Q: The target is a four helix bundle protein from Dyadobacter.

Target sequence: MRLEDLQIYQMAMKLGEDVWQIISEWSYWDKEAFGKQLIRAADSIAANLAEGFGRYHLKDSLNFCYYSRGSLKETISWLTKACNRNLLSKEKFEELTQLCNTLSIKLNNYIKTLRVPNFTVNK

Starting minibinder sequence: QLEFSEEELQALQEKRKMIEQMMREVVEAAGDEDADEDDDDDDDDDDEDADDKFEEMIKSFSPETRKIIYALMHIYHKVSQLIYAYLDNQ

The two are predicted to dock like this:
Amino acid sequence: MRLEDLQIYQMAMKLGEDVWQIISEWSYWDKEAFGKQLIRAADSIAANLAEGFGRYHLKDSLNFCYYSRGSLKETISWLTKACNRNLLSKEKFEELTQLCNTLSIKLNNYIKTLRVPNFTVNK
Amino acid sequence: QLEFSEEELQALQEKRKMIEQMMREVVEAAGDEDADEDDDDDDDDDDEDADDKFEEMIKSFSPETRKIIYALMHIYHKVSQLIYAYLDNQ
């Protein structure tokens, strides 16, 4: 399985592109005060997944998945602020947060595949 | 991309269980897995410490046993990621 085959990576890359398109229409002031932080958080989701996927040790891969999850939560926070400040339409906010929610579920399930097996359960 | 029938999913799940059992047997043969690490009294312990404890445990194994465990772990996670990819298409 390659990185580009991973659906959470595809979704994270799409989220970063969607955010980029949104902030590209903002004023210079809004980009400087707000947009830079939002796009950094959004792009970090995919970037951390990619970094973890290239790691040999599962502990390293797990840590980068946790960083990716943190960036996802940060992105949701910035999107919420953008909507509240009328920089993002309600319709677009709901579209993006639905993508974020789906991505969060899938990312948590991916994280489970990287955890050590439970050796204490007799089967 | 990764399209599996329900029969193939069941086969992967059985393979994952078999690999897990193989790892357990190797760990038991190489040393003592202490079930006391599964104590229910400590609410501050979470599952994330299990990965660190596992890494410390296998450091005490011979180099050959460590290679076997890492190889089985690699296959276990590869199978787990295939199962994940199938369920992700649901």

However plausible, the structures and binding effects discussed here are computed, not measured.

Would the binder mutations Q1F+E48V+D88K be expected to disrupt binding?

A: Yes, predicted binding weakens. Binder D88 lies against target Q7 and forms a salt bridge with target K106, while Q1 and E48 only graze the target. The variant has no reliable pose. Lysine at 88 would face another positive charge, a plausible cause, though the mutations are not separated. The starting design remains the reference.

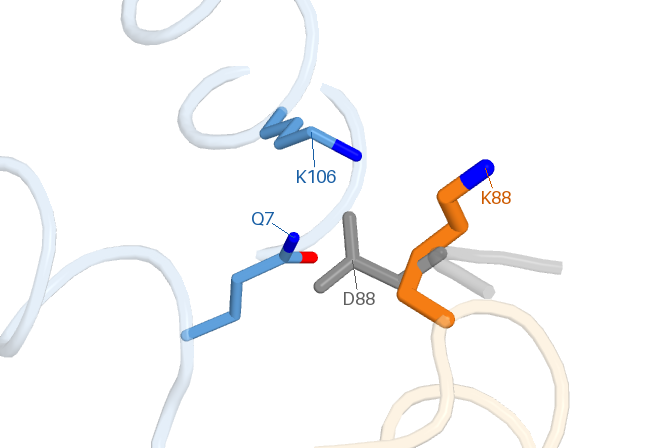
Binder mutation D88K beside target Q7 and K106, with the old side chain gray, the new one orange and target residues blue. In every panel, a dashed line is a polar contact in that particular model; some don't hold up in repeat predictions, and the text doesn't count them.

Q: Does E20L+D36E strengthen predicted binding?

A: Yes, it does, and this variant becomes the reference. In the binder's first helix, E20 touches target P117, whereas L20 reaches both P117 and F119. Binder M57 and M73 also gain contact with F119, although M23 loses target P117 and Q81 loses target M1. Position 36 has no steady contact either way, so the likelier explanation is that leucine suits this nonpolar patch better than charged glutamate.

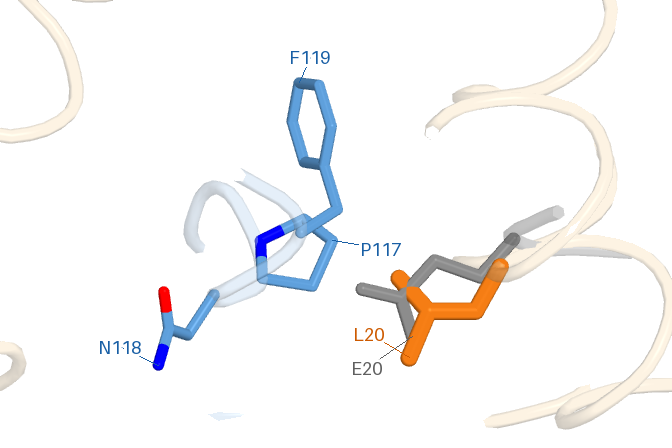
E20L beside target P117, N118 and F119.

Q: Should E48Y be considered a predicted gain-of-binding variant?

A: No, it is computed to be neutral, and is not kept. Binder E48, in a loop, only brushes target R115. Tyrosine rests against target N63 and Y66 and hydrogen-bonds to N63, but the contacts do not explain why this brings no benefit.

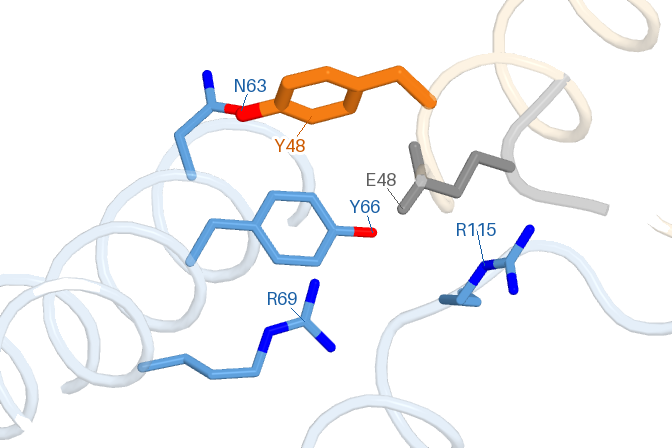
E48Y with target N63, Y66, R69 and R115.

Q: Will the modelled target be bound less tightly after Y84F+D88K?

A: Yes, far less tightly, by prediction. Y84, in the binder's third helix, nestles among target L6, N109, Y110 and T113 and hydrogen-bonds to the K106 backbone. Phenylalanine lacks the hydroxyl for that bond, and lysine cannot replace D88's salt bridge. No dependable pose emerges, so blaming the lost links to K106 is an inference.

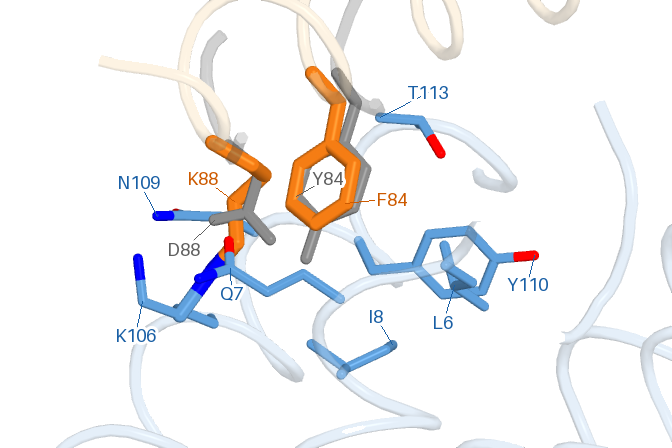
Y84F+D88K among target L6, Q7, K106, N109, Y110 and T113.

Q: Is L20A+H74N a gain or a loss in the predictions?

A: Seemingly a loss of predicted binding, with the pose uncertain. Alanine is probably too short to cover target P117 and F119 as L20 does. Binder H74 only skims target Y56 and L58, but its replacement may also contribute.

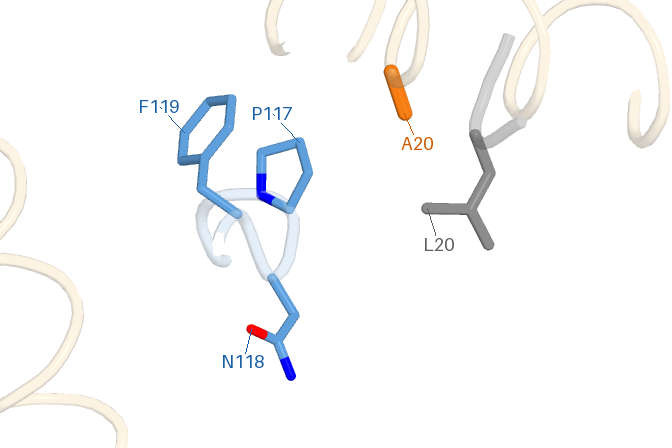
L20A next to target P117, N118 and F119.

Q: Would E48M+Q81E+D88E disrupt the modelled binding?

A: Yes, it is predicted to suffer. Binder Q81 hydrogen-bonds to target Y110 and touches L114, D88 pairs with target K106, and E48 is peripheral. The variant cannot be placed reliably. Glutamate at 81 may bring charge into a partly nonpolar site, and the longer acid at 88 may fit poorly.

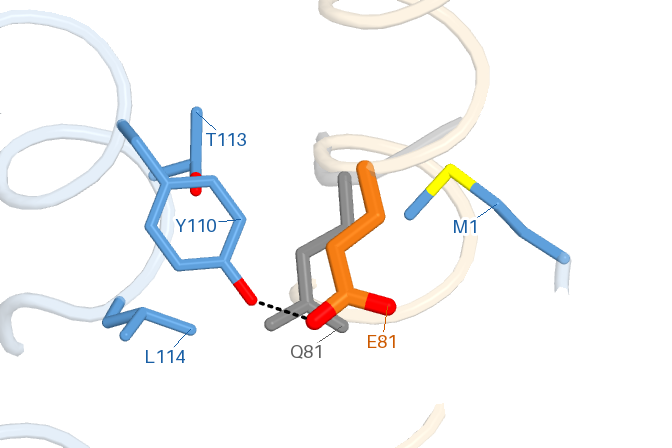
Q81E with target M1, Y110, T113 and L114.

Q: Does D51N strengthen computed binding?

A: No, it stays about the same, and the reference keeps D51. In the binder's second helix, aspartate and asparagine both touch target V116 and hydrogen-bond to its backbone, suggesting that this contact needs no negative charge. Nearby, binder D47 trades a hydrogen bond with target R115 for one with Y66.

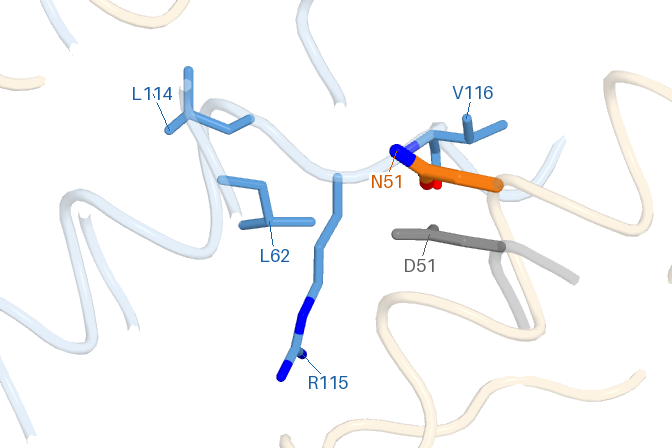
D51N near target L62, L114, R115 and V116.

Q: Should S80I count as a predicted gain of binding?

A: No, it is expected to lose binding. Binder S80, in the third helix, sits against target T113. Isoleucine yields no trustworthy pose; its bulkier, branched side chain may not fit where the helices meet.

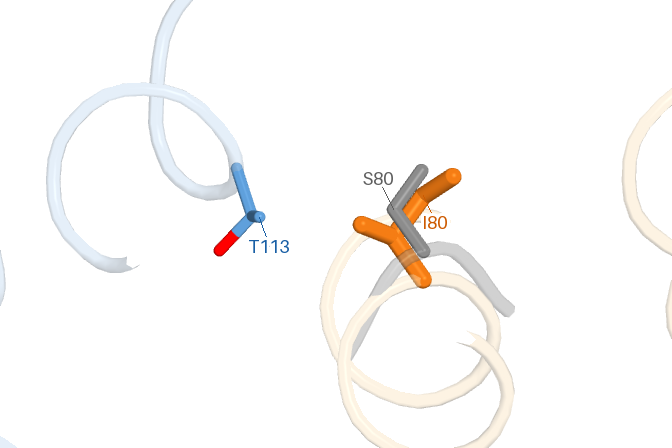
S80I beside target T113.

Q: Is the target expected to be held less tightly after M23E+D51K+F54L?

A: Yes, the predicted loss is large, and the new contacts are unclear. Binder D51 bonds to the backbone of target V116, F54 leans on target V116 and F119, and M23 grazes target P117 and F119. Lysine near target R115 could be repelled, and glutamate may suit the nonpolar patch poorly, but no mutation can be singled out.

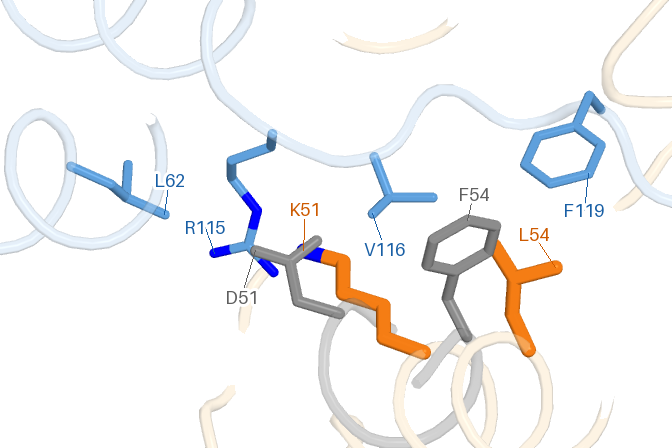
D51K+F54L laid onto the reference pose, with target L62, R115, V116 and F119.

Q: Does D51R+S80Y come out as a gain or a loss?

A: Apparently a loss of computed binding, with no settled pose. Binder D51 contacts target V116, and S80 contacts target T113. Tyrosine may crowd position 80, as suspected for isoleucine, while arginine adds positive charge near target R115. Either could be responsible.

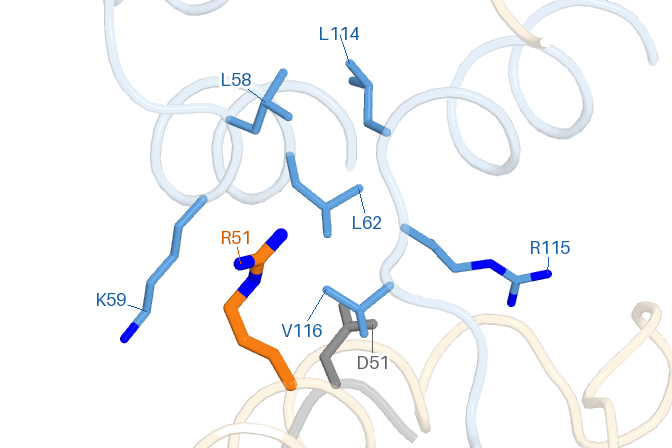
D51R among target L58, K59, L62, R115 and V116.

Q: Would R24W+A50E be predicted to disrupt binding?

A: Yes, severely. Binder R24 lies along target F119 and hydrogen-bonds to the backbone of N118 and F119, while A50 hardly reaches target R115. Rigid tryptophan probably cannot reproduce arginine's bonds, though without a credible pose, A50E cannot be cleared.

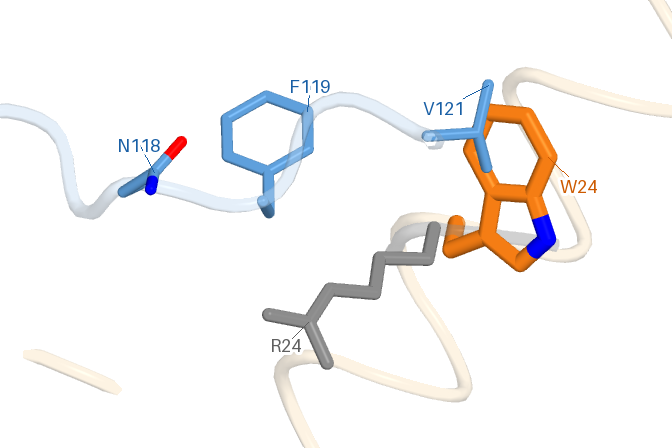
R24W laid onto the reference pose, beside target N118, F119 and V121.

Q: Will predicted binding be looser after L20T+D88P?

A: Yes, it is looser, and the binder's placement is uncertain. Threonine offers less nonpolar surface than L20 to target P117 and F119. Proline removes the charge that pairs D88 with target K106 and may distort the end of the helix. Both changes could matter.

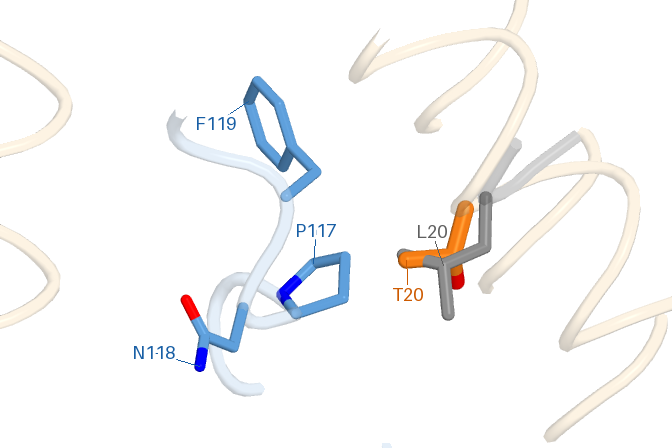
L20T with target P117, N118 and F119.

Q: Is D42M a gain or a loss for modelled binding?

A: Seemingly neither, so the reference stands. This binder loop position makes no lasting target contact as aspartate or methionine, which probably explains the indifference.

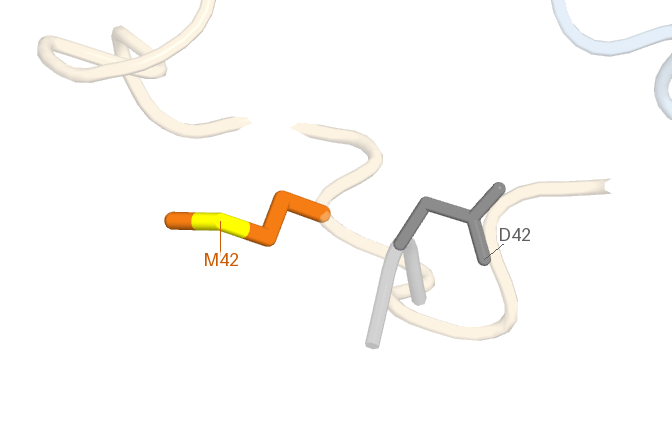
D42M, with the old binder laid onto the new pose and no target residue close enough to draw.

Q: Does Q81Y strengthen predicted binding?

A: No, it gets weaker. Binder Q81 hydrogen-bonds to target Y110 and rests against L114, whereas the tyrosine variant has no reliable pose. Together with the variant containing Q81E, this suggests that the site prefers a neutral polar side chain of moderate size.

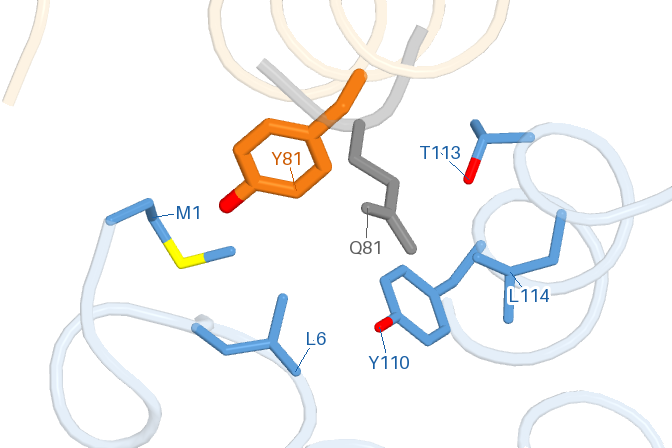
Q81Y among target M1, L6, Y110, T113 and L114.

Q: Should L2V+L20R+Y84P be considered a computed gain of binding?

A: No, predicted binding falls sharply, leaving no clear pose. Binder L2 has no steady contact, but L20 covers target P117 and F119, and Y84 fills the site around target Y110. Proline removes that ring and probably disturbs the helix, while arginine brings charge to a nonpolar patch. Their shares of the loss are unknown.

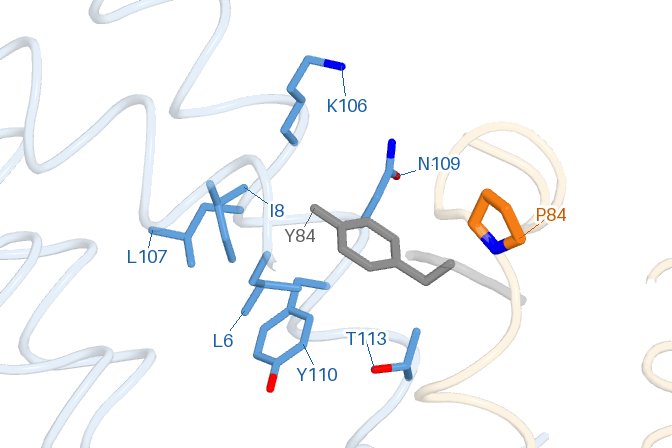
Y84P laid onto the reference pose, with target L6, I8, K106, N109, Y110 and T113.

Q: Would H77K be expected to disrupt binding?

A: No, it greatly enhances predicted binding, and joins E20L+D36E in the reference. H77, in the binder's third helix, touches target L58, L114 and R115. Lysine keeps L58 and hydrogen-bonds to target S61 and the backbone of R55 and Y56. Its long, flexible chain probably delivers an amino group to oxygens that histidine cannot engage.

The pose also shifts. Binder R16 gains a bond to the backbone of target T113, M23 meets target V116, and E48 meets target Y66. Meanwhile, binder D51 leaves target V116, and R24 loses its bond to target N118.

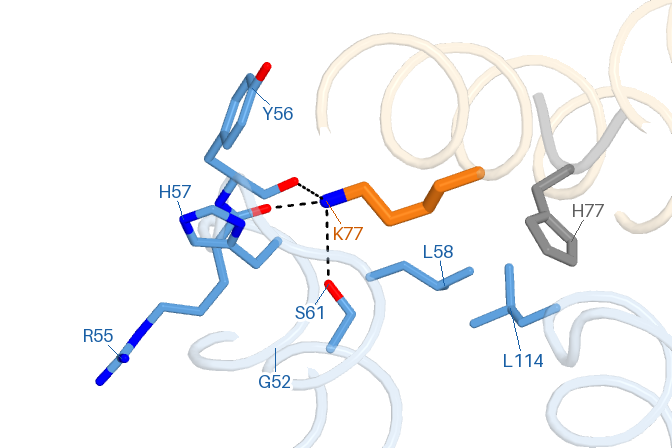
H77K with target R55, Y56, L58, S61 and L114.

Q: Will the modelled target be bound less tightly after D52G+A71I+Y84P?

A: Yes, much less tightly in the prediction, with no dependable pose. Binder D52 forms a salt bridge with target K59, A71 brushes target Y56, and Y84 still occupies the site around target Y110. Glycine cannot form the bridge, and both glycine and proline tend to destabilize helices. Y84P again accompanies a large loss, but again is not isolated.

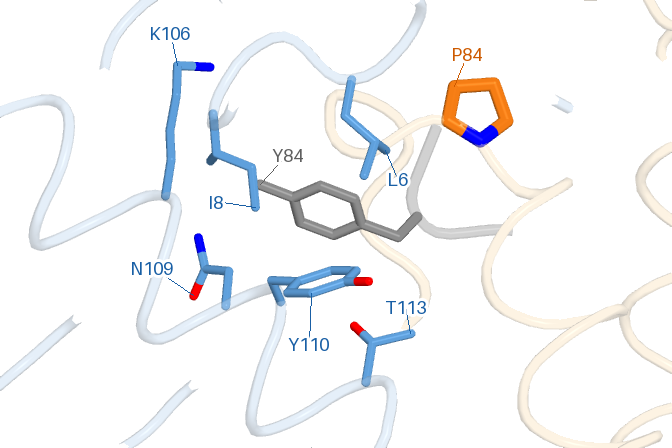
Y84P overlaid on the reference pose, near target L6, I8, K106, N109, Y110 and T113.

Q: Is M18K+F54L+H74F a predicted gain or loss?

A: Seemingly a gain in predicted binding, and all three are carried forward. Binder H74 touches target Y56 and bonds to its backbone; phenylalanine gives up the bond but keeps the contact, perhaps fitting the aromatic ring better. L54 retains F54's contacts with target V116 and F119, and position 18 stays out of steady contact. Binder M57 gains target F119, while M23 loses target V116. The contacts do not settle which mutation helps, but F54L, earlier part of a large loss, is tolerated here.

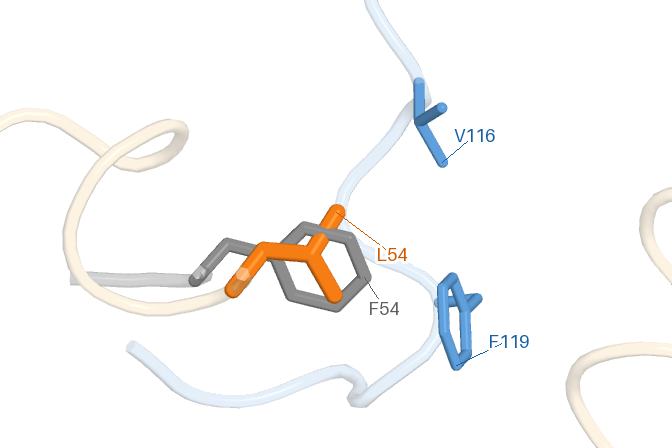
F54L beside target V116 and F119.

Q: Which design is best overall?

A: The one carrying M18K+E20L+D36E+F54L+H74F+H77K. It is predicted to bind far better than the start, with a confidently modelled interface.

Final sequence: QLEFSEEELQALQEKRKKILQMMREVVEAAGDEDAEEDDDDDDDDDDEDADDKLEEMIKSFSPETRKIIYALMFIYKKVSQLIYAYLDNQ

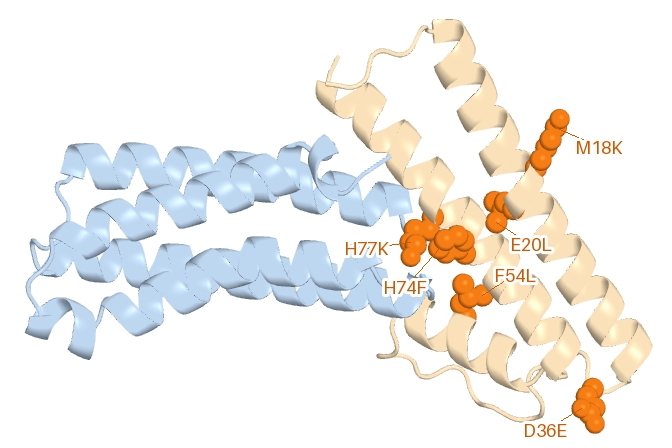
The final complex, with the target pale blue, the binder pale orange and side chains that differ from the start as orange spheres.

Q: What does this target want from a binder?

A: The predictions most clearly favor lysine at binder position 77, donating hydrogen bonds to target S61 and the R55 and Y56 backbone. Along the same helix, they favor a small residue at 80 against target T113 and glutamine at 81 for target Y110.

On the weaker evidence of combined mutations, they favor tyrosine at 84 and aspartate at 88 for the site around target K106, and leucine at 20 for the P117 region. The best design also has nonpolar side chains at 54 and 57 around target F119, arginine at 24 alongside them, phenylalanine at 74 against target Y56, and aspartate at 52 opposite target K59.

The predictions disfavor bulk at 80 or 81, and variants that put proline in the third helix, positive charge at 51 or 88, or short or charged residues at 20. The single mutations at loop positions 42 and 48 offer no predicted gain, even when they add contacts.